Engineer: The binder covers a patch of helices and loops on the DNA polymerase III chi subunit, where aromatic side chains lie among acidic ones.

The target sequence is: MTEILFYHLTESKLEDALPPLLDKSIERGWRVAVQTADSERRDALDTYLWVYRDDSFLPHGTDADEFAADQPILIVADNGNQNGATVRFLVDGAEPPPVSDYERVVFMFDGYDEQQLEAARGQWKRLKGEGHNLTYWQQNRDGRWEKKA

The starting design, a helical minibinder of 73 residues, is: SREKFRRLADRRFEHLSGYGKPSAIVDQIRSFAKHVIKLKVLVAIELIKRFKKTGGPEFAAQLDAALAELRAQ

Predicted starting complex, target first:
Amino acid sequence: MTEILFYHLTESKLEDALPPLLDKSIERGWRVAVQTADSERRDALDTYLWVYRDDSFLPHGTDADEFAADQPILIVADNGNQNGATVRFLVDGAEPPPVSDYERVVFMFDGYDEQQLEAARGQWKRLKGEGHNLTYWQQNRDGRWEKKA
Amino acid sequence: SREKFRRLADRRFEHLSGYGKPSAIVDQIRSFAKHVIKLKVLVAIELIKRFKKTGGPEFAAQLDAALAELRAQ
Repeated sequence: MTEILFYHLTESKLEDALPPLLDKSIERGWRVAVQTADSERRDALDTYLWVYRDDSFLPHGTDADEFAADQPILIVADNGNQNGATVRFLVDGAEPPPVSDYERVVFMFDGYDEQQLEAARGQWKRLKGEGHNLTYWQQNRDGRWEKKA
Repeated sequence: SREKFRRLADRRFEHLSGYGKPSAIVDQIRSFAKHVIKLKVLVAIELIKRFKKTGGPEFAAQLDAALAELRAQ
């Protein structure tokens, strides 16, 4: 039903791994929400996506913007879904809304951050216990994603 | 290069056309240019030119206001 994926980052940062996934999502015509743990991180990520590359034009906004509902990618600091996303990314240990409301839920967490690791493990245990089918990806030493479960 | 610029402008024009609302399109064009990165400002100006060809007078007025903001940067 809902596809649930866990991305364990070891060889790159969220800032390196997230933009390519958002590019793919846009190419596929998906509407995306990216949930951060707080508004300060939401605003930092919003700025990062505009400035990290001169030729990146990922169409996005935040849940504080006037036209939030119109964005194909919306960065949110709470459980809202103002843009009608069917794909939801949870970053920095953010806690998801009910996953059954989405077609795809993606947890991305820093393998060197104890709080993010513990949050991801808690979500894995909870969602597995609720009967969801989960996929776990981890970067190898070359930075490539390998399926671990 | 000119070919890279054209591809960027073409792709962004296609994406923004999908928003459906003039004011949302104008807002996103402002967002492209808000950090004053040269290539993004140039693409934003090109998009303004393209949308003015197809829009009505209210849309054209909004696009002109956005252009004035970009120039004031």

What kind of evidence do we have on its variants?

Analyst: All structures and binding effects here are predictions, and none of these binders has been made or tested. Each trial mutates the best design so far, called the reference, and is compared with it.

Engineer: What happens with Lys40 to Ile, in the binder's third helix?

Analyst: It is predicted to be strongly damaging. Lys40 hydrogen-bonds to the backbone of target Trp50, Arg53 and Ser56 and lies against Asp54 and Phe57. An isoleucine side chain cannot donate those bonds, which may be why the variant has no reliable placement on the target.

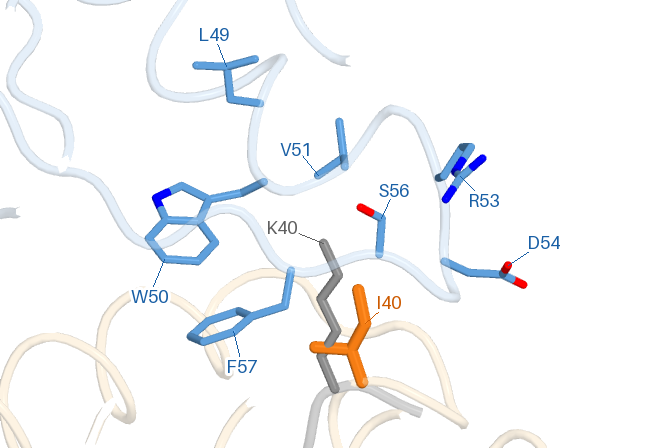
Binder Lys40 to Ile near target Trp50, Arg53 and Ser56, with the old side chain gray, the new one orange and target residues blue. The close-ups each come from a single predicted structure, whose polar contacts are dashed; the description keeps to bonds found in a majority of the models.

Engineer: And Phe32 to Leu, in the second helix?

Analyst: This too is predicted to be strongly damaging. Phe32 rests against target Trp50 and Phe57, and with leucine the binding mode becomes uncertain. The smaller side chain may leave that aromatic patch poorly filled, at least among its present neighbours.

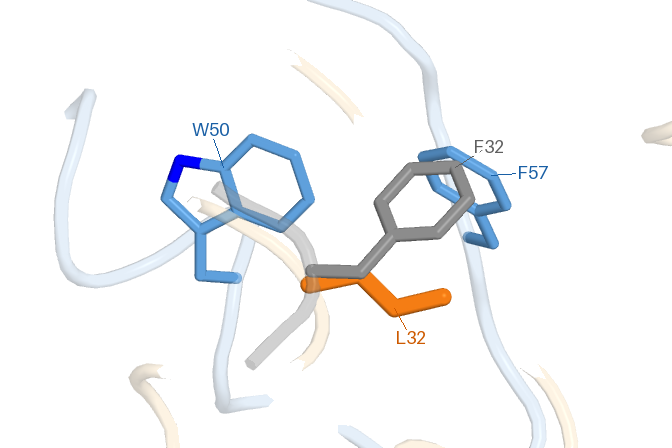
Binder Phe32 to Leu beside target Trp50 and Phe57.

Engineer: How does Tyr19 to Glu fare, in the loop after the first helix?

Analyst: The prediction is that it is severely damaging. Tyr19 contacts target Asp70 and Pro72 and hydrogen-bonds to Gln71. No dependable complex emerges with glutamate, which plausibly suffers from both losing the ring and bringing a negative charge near Asp70.

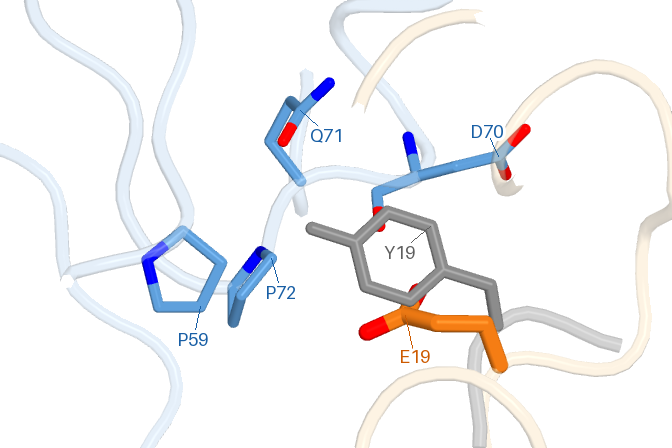
Binder Tyr19 to Glu near target Asp70, Gln71 and Pro72.

Engineer: What about Leu39 to Phe with Lys40 to Tyr, both in the third helix?

Analyst: Together they are predicted to be strongly damaging. In the reference, Leu39 touches target Asp55 while Lys40 bonds to the nearby target backbone. Two rings may fit poorly there, but the variant's position is uncertain and their effects cannot be separated.

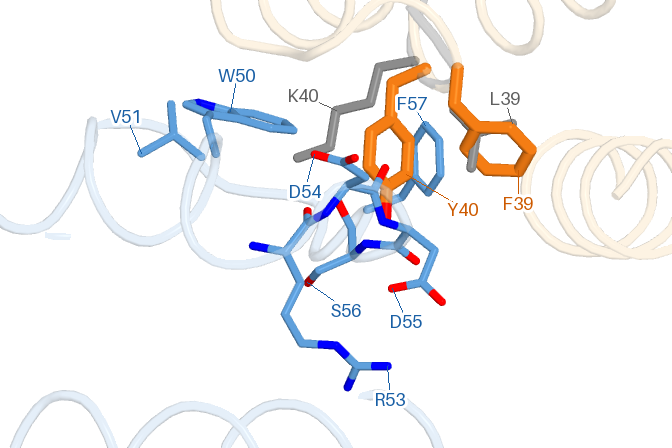
Binder Leu39 to Phe and Lys40 to Tyr, overlaid on the reference pose near target Trp50, Asp55 and Phe57.

Engineer: What comes of Arg12 to His, in the first helix, with Phe32 to Leu?

Analyst: The pair is predicted to be strongly advantageous, and both mutations enter the reference. His12 contacts target Phe57 as arginine did, while Leu32 keeps Trp50 and gives up Phe57. Binder Arg11 and His15 now reach Phe57, and Lys4 moves its salt bridge from target Asp55 to Asp54. Binder Tyr19 loses target Pro72, and Gln28 loses its bond to the target's His60 backbone.

Since Leu32 alone is damaging, its effect depends on position 12. Perhaps histidine lets the first helix take over the covering of Phe57. No variant shows what His12 does without Leu32.

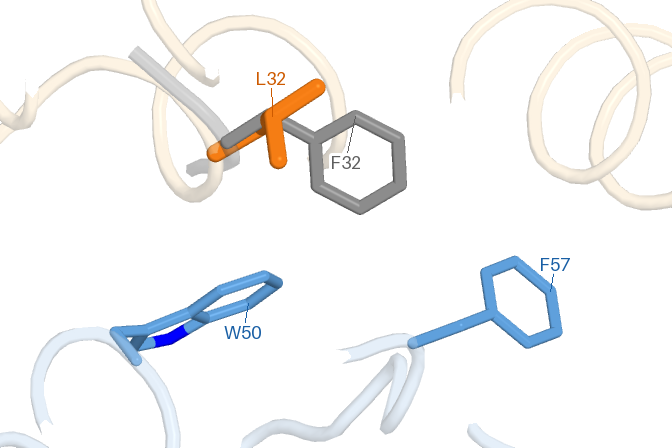
Binder Phe32 to Leu with target Trp50 and Phe57.

Engineer: On this reference, what does Lys40 to Met do?

Analyst: It is predicted to be severely damaging. Here Lys40 hydrogen-bonds to target Ser56 and the backbone of Trp50 and Arg53, whereas the variant cannot be placed with confidence. Methionine is also long and flexible, which suggests that the charged amino group is what matters.

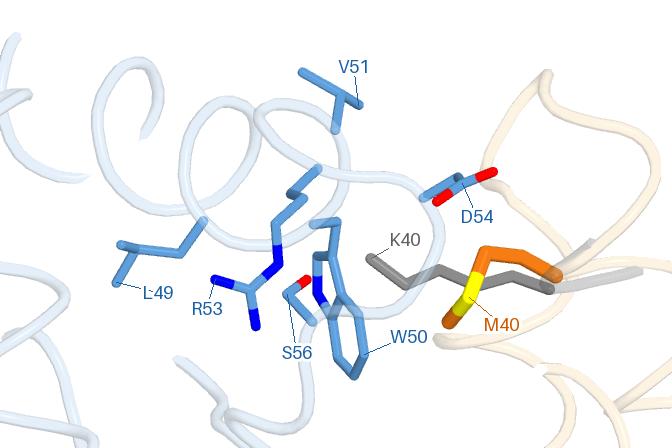
Binder Lys40 to Met, overlaid on the reference pose near target Trp50, Arg53 and Ser56.

Engineer: And Ser31 to Tyr, in the second helix, with Lys40 to His?

Analyst: That combination is predicted to be strongly damaging. Ser31 lies against target Trp50 in the reference, but the variant yields no trustworthy arrangement. Histidine is probably too short to reproduce lysine's bonds, although the bulky tyrosine may contribute too.

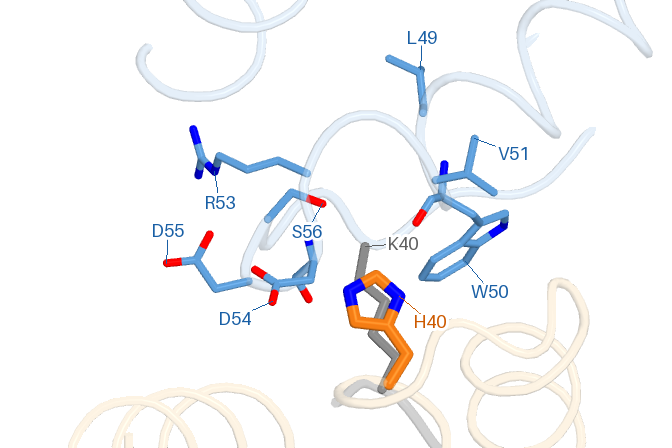
Binder Lys40 to His, overlaid on the reference pose near target Trp50, Arg53 and Ser56.

Engineer: How about Ala24 to Ile, in the second helix?

Analyst: Isoleucine is predicted to be tolerated, with no real change, so the reference stays. Both side chains touch target Phe67 and Asp70. Binder Tyr19 gains a hydrogen bond to the Asp70 backbone, but Lys21 loses its salt bridge to that residue, and binder Ser23 and Gln28 lose packing contacts. The position seems to have room for bulk without rewarding it.

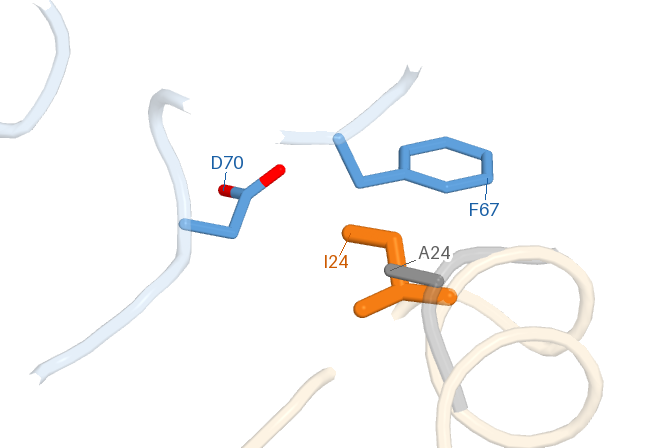
Binder Ala24 to Ile beside target Phe67 and Asp70.

Engineer: What follows from Tyr19 to Ile in the loop, with Asp27 to His in the second helix?

Analyst: These are predicted to be strongly damaging. Ile19 only grazes target Asp70, where tyrosine sat against it, while His27 keeps the contact with target Phe67. Farther away, binder Leu8 leaves Phe57, Lys4 gains a salt bridge to Asp55, and Lys40 meets Asp54. Poorer packing at position 19 is a plausible cause, but this trial does not isolate it.

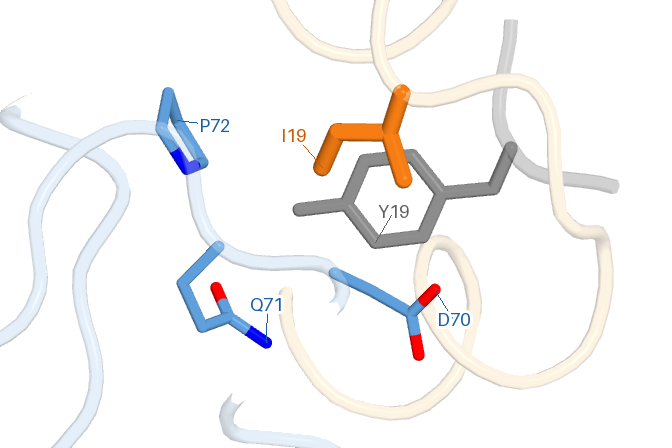
Binder Tyr19 to Ile near target Asp70, Gln71 and Pro72.

Engineer: And Lys4 to Tyr, early in the first helix?

Analyst: It is predicted to be tolerated, about level with the reference, and is not kept. Tyrosine trades the salt bridge with target Asp54 for a hydrogen bond to Asp55, which it still lies against. Packing around target Phe57 and Pro59 is redistributed among other binder residues, so gains and losses may cancel.

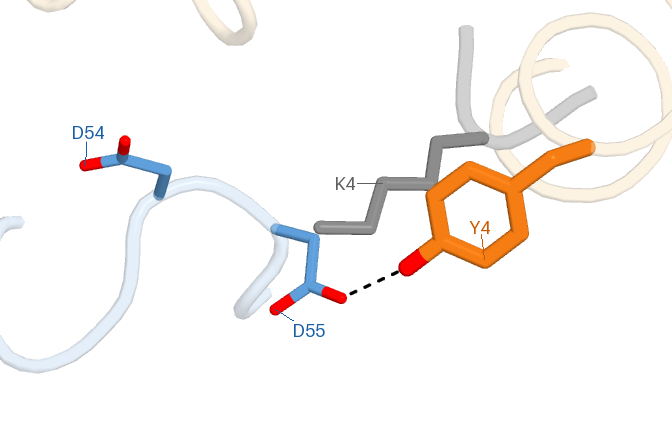
Binder Lys4 to Tyr beside target Asp54 and Asp55.

Engineer: What about Arg11 to Lys, in the same helix?

Analyst: The swap is predicted to be neutral, and Arg11 stays. Lysine preserves the positive charge and the contact with target Phe57. Binder Arg7 picks up a salt bridge to target Asp55, without evident benefit.

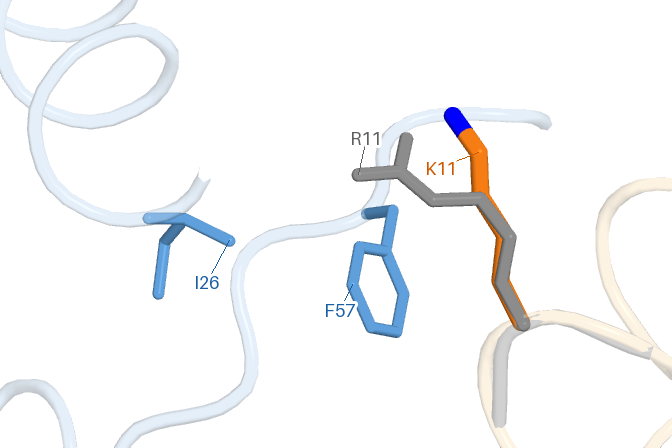
Binder Arg11 to Lys near target Ile26 and Phe57.

Engineer: How does Lys21 to Tyr do, in the loop before the second helix?

Analyst: Tyrosine there is predicted to be severely damaging. Lys21 forms a salt bridge with target Asp70, and the variant has no well-defined binding mode. Losing the positive charge may matter, but the bridge also vanishes in the tolerated Ile24 variant, so that contact alone cannot explain the result.

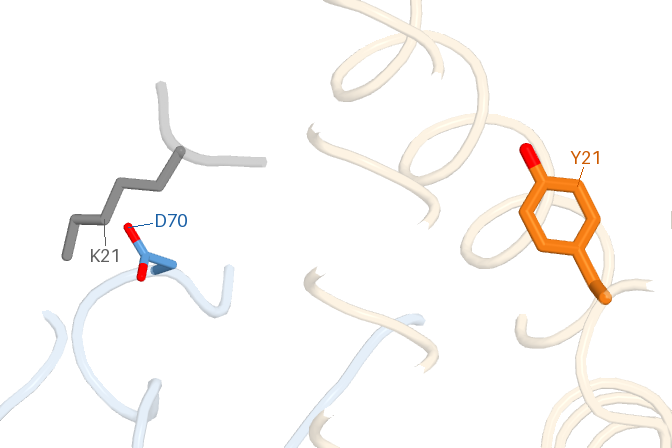
Binder Lys21 to Tyr, overlaid on the reference pose beside target Asp70.

Engineer: What of Ser23 to Leu, in the second helix, with His35 to Tyr in the following loop?

Analyst: The two are predicted to be tolerated, with no net gain, and neither is carried forward. Leu23 stays against target Phe67. Tyr35 keeps histidine's contacts with target Thr47, Trp50 and Val51 and adds a hydrogen bond to Thr47, while binder Gln28 regains its bond to the His60 backbone. New hydrogen bonds replace bonds to water, which may be why they add so little.

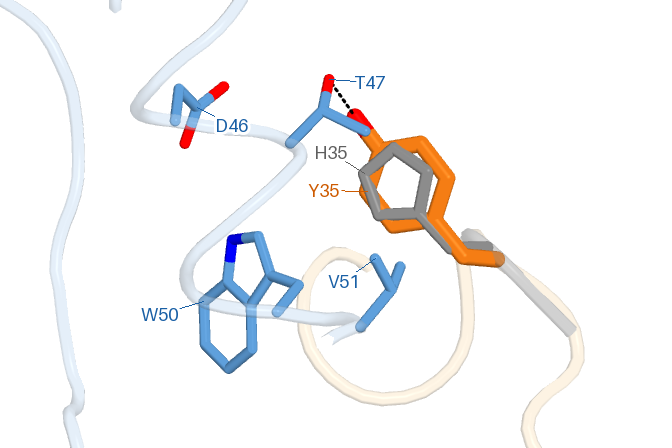
Binder His35 to Tyr near target Thr47, Trp50 and Val51.

Engineer: And Ser31 to Ile?

Analyst: It is predicted to be tolerated, leaving the outcome and the reference unchanged. Isoleucine meets target Trp50 just as serine does. Binder Lys40 gains contact with that ring while Gln28 loses it, which looks like an even exchange.

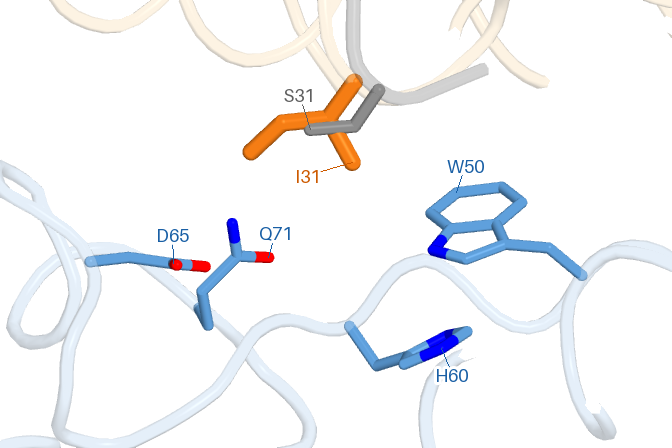
Binder Ser31 to Ile near target Trp50, His60 and Gln71.

Engineer: What does Arg11 to Leu do?

Analyst: Leucine is predicted to be neutral and is not adopted. It still lies against target Phe57, suggesting that this contact needs a hydrocarbon surface more than a charge. The salt bridge between binder Lys21 and target Asp70 again disappears at no apparent cost.

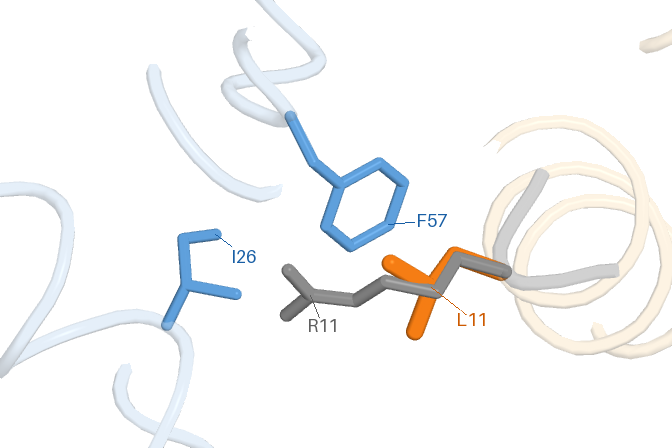
Binder Arg11 to Leu near target Ile26 and Phe57.

Engineer: How about Tyr19 to Arg with Leu39 to Val?

Analyst: This pair is predicted to be damaging, so the reference stands. Arg19 still contacts target Asp70, while the shorter Val39 keeps target Asp54 but no longer reaches Asp55. Binder Lys21 loses its salt bridge, and Gln28 comes away from target Trp50. Either mutation could be responsible through looser packing.

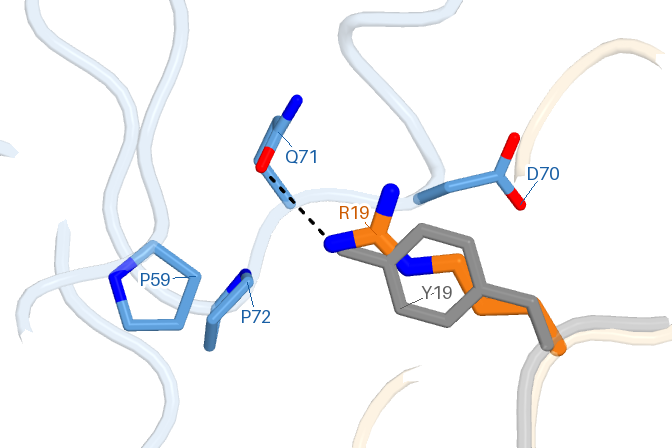
Binder Tyr19 to Arg near target Asp70, Gln71 and Pro72.

Engineer: And His12 to Trp, in the first helix?

Analyst: Tryptophan is predicted to be advantageous, and this variant becomes the reference. Where histidine touches only target Phe57, the larger ring spans Trp50, Phe57 and Pro59. Binder Gln28 recovers its bond to the target's His60 backbone, though Leu8 leaves Phe57. The benefit probably comes from covering more of this nonpolar patch.

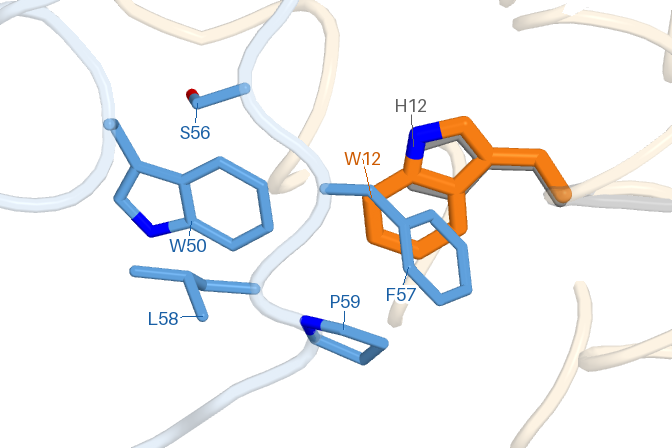
Binder His12 to Trp among target Trp50, Phe57 and Pro59.

Engineer: Which design comes out best overall?

Analyst: The one carrying Arg12 to Trp and Phe32 to Leu relative to the start. Together they are predicted to be strongly advantageous, and the interface is modelled with confidence.

Its sequence is: SREKFRRLADRWFEHLSGYGKPSAIVDQIRSLAKHVIKLKVLVAIELIKRFKKTGGPEFAAQLDAALAELRAQ

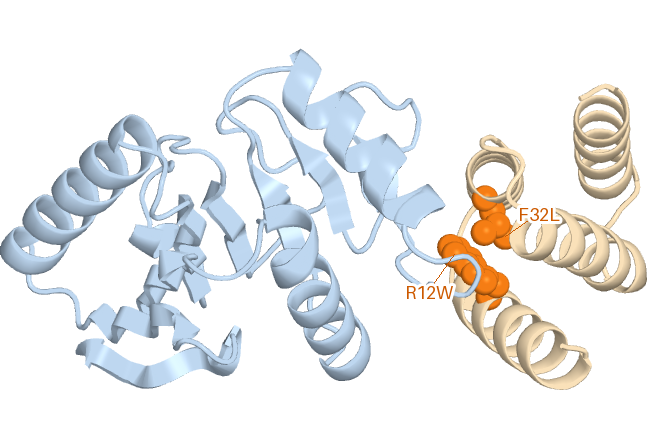
The whole final complex, with the target pale blue, the binder pale orange and the changed side chains, Trp12 and Leu32, as orange spheres.

Engineer: So what does this target want from a binder?

Analyst: The predictions favor broad coverage of target Trp50, Phe57 and Pro59, best supplied here by a large aromatic side chain at binder position 12 alongside leucine at 32. Those positions need judging together, since Leu32 is damaging while Arg12 remains.

They also favor lysine at binder position 40, donating hydrogen bonds to target Trp50, Arg53 and Ser56. Every variant replacing it, whether with a nonpolar chain or a ring, fares far worse. Near target Asp70, they favor keeping binder Tyr19 and Lys21 and avoiding glutamate at 19 or tyrosine at 21. The evidence against isoleucine and arginine at 19 comes only from paired mutations.

Binder positions 4, 11, 24 and 31, and 23 and 35 as a pair, accept some substitutions without improving, so extra bulk or another hydrogen bond there is not enough. What the predictions favor is fuller packing on the aromatic patch, with Lys40 and the loop facing Asp70 preserved on either side.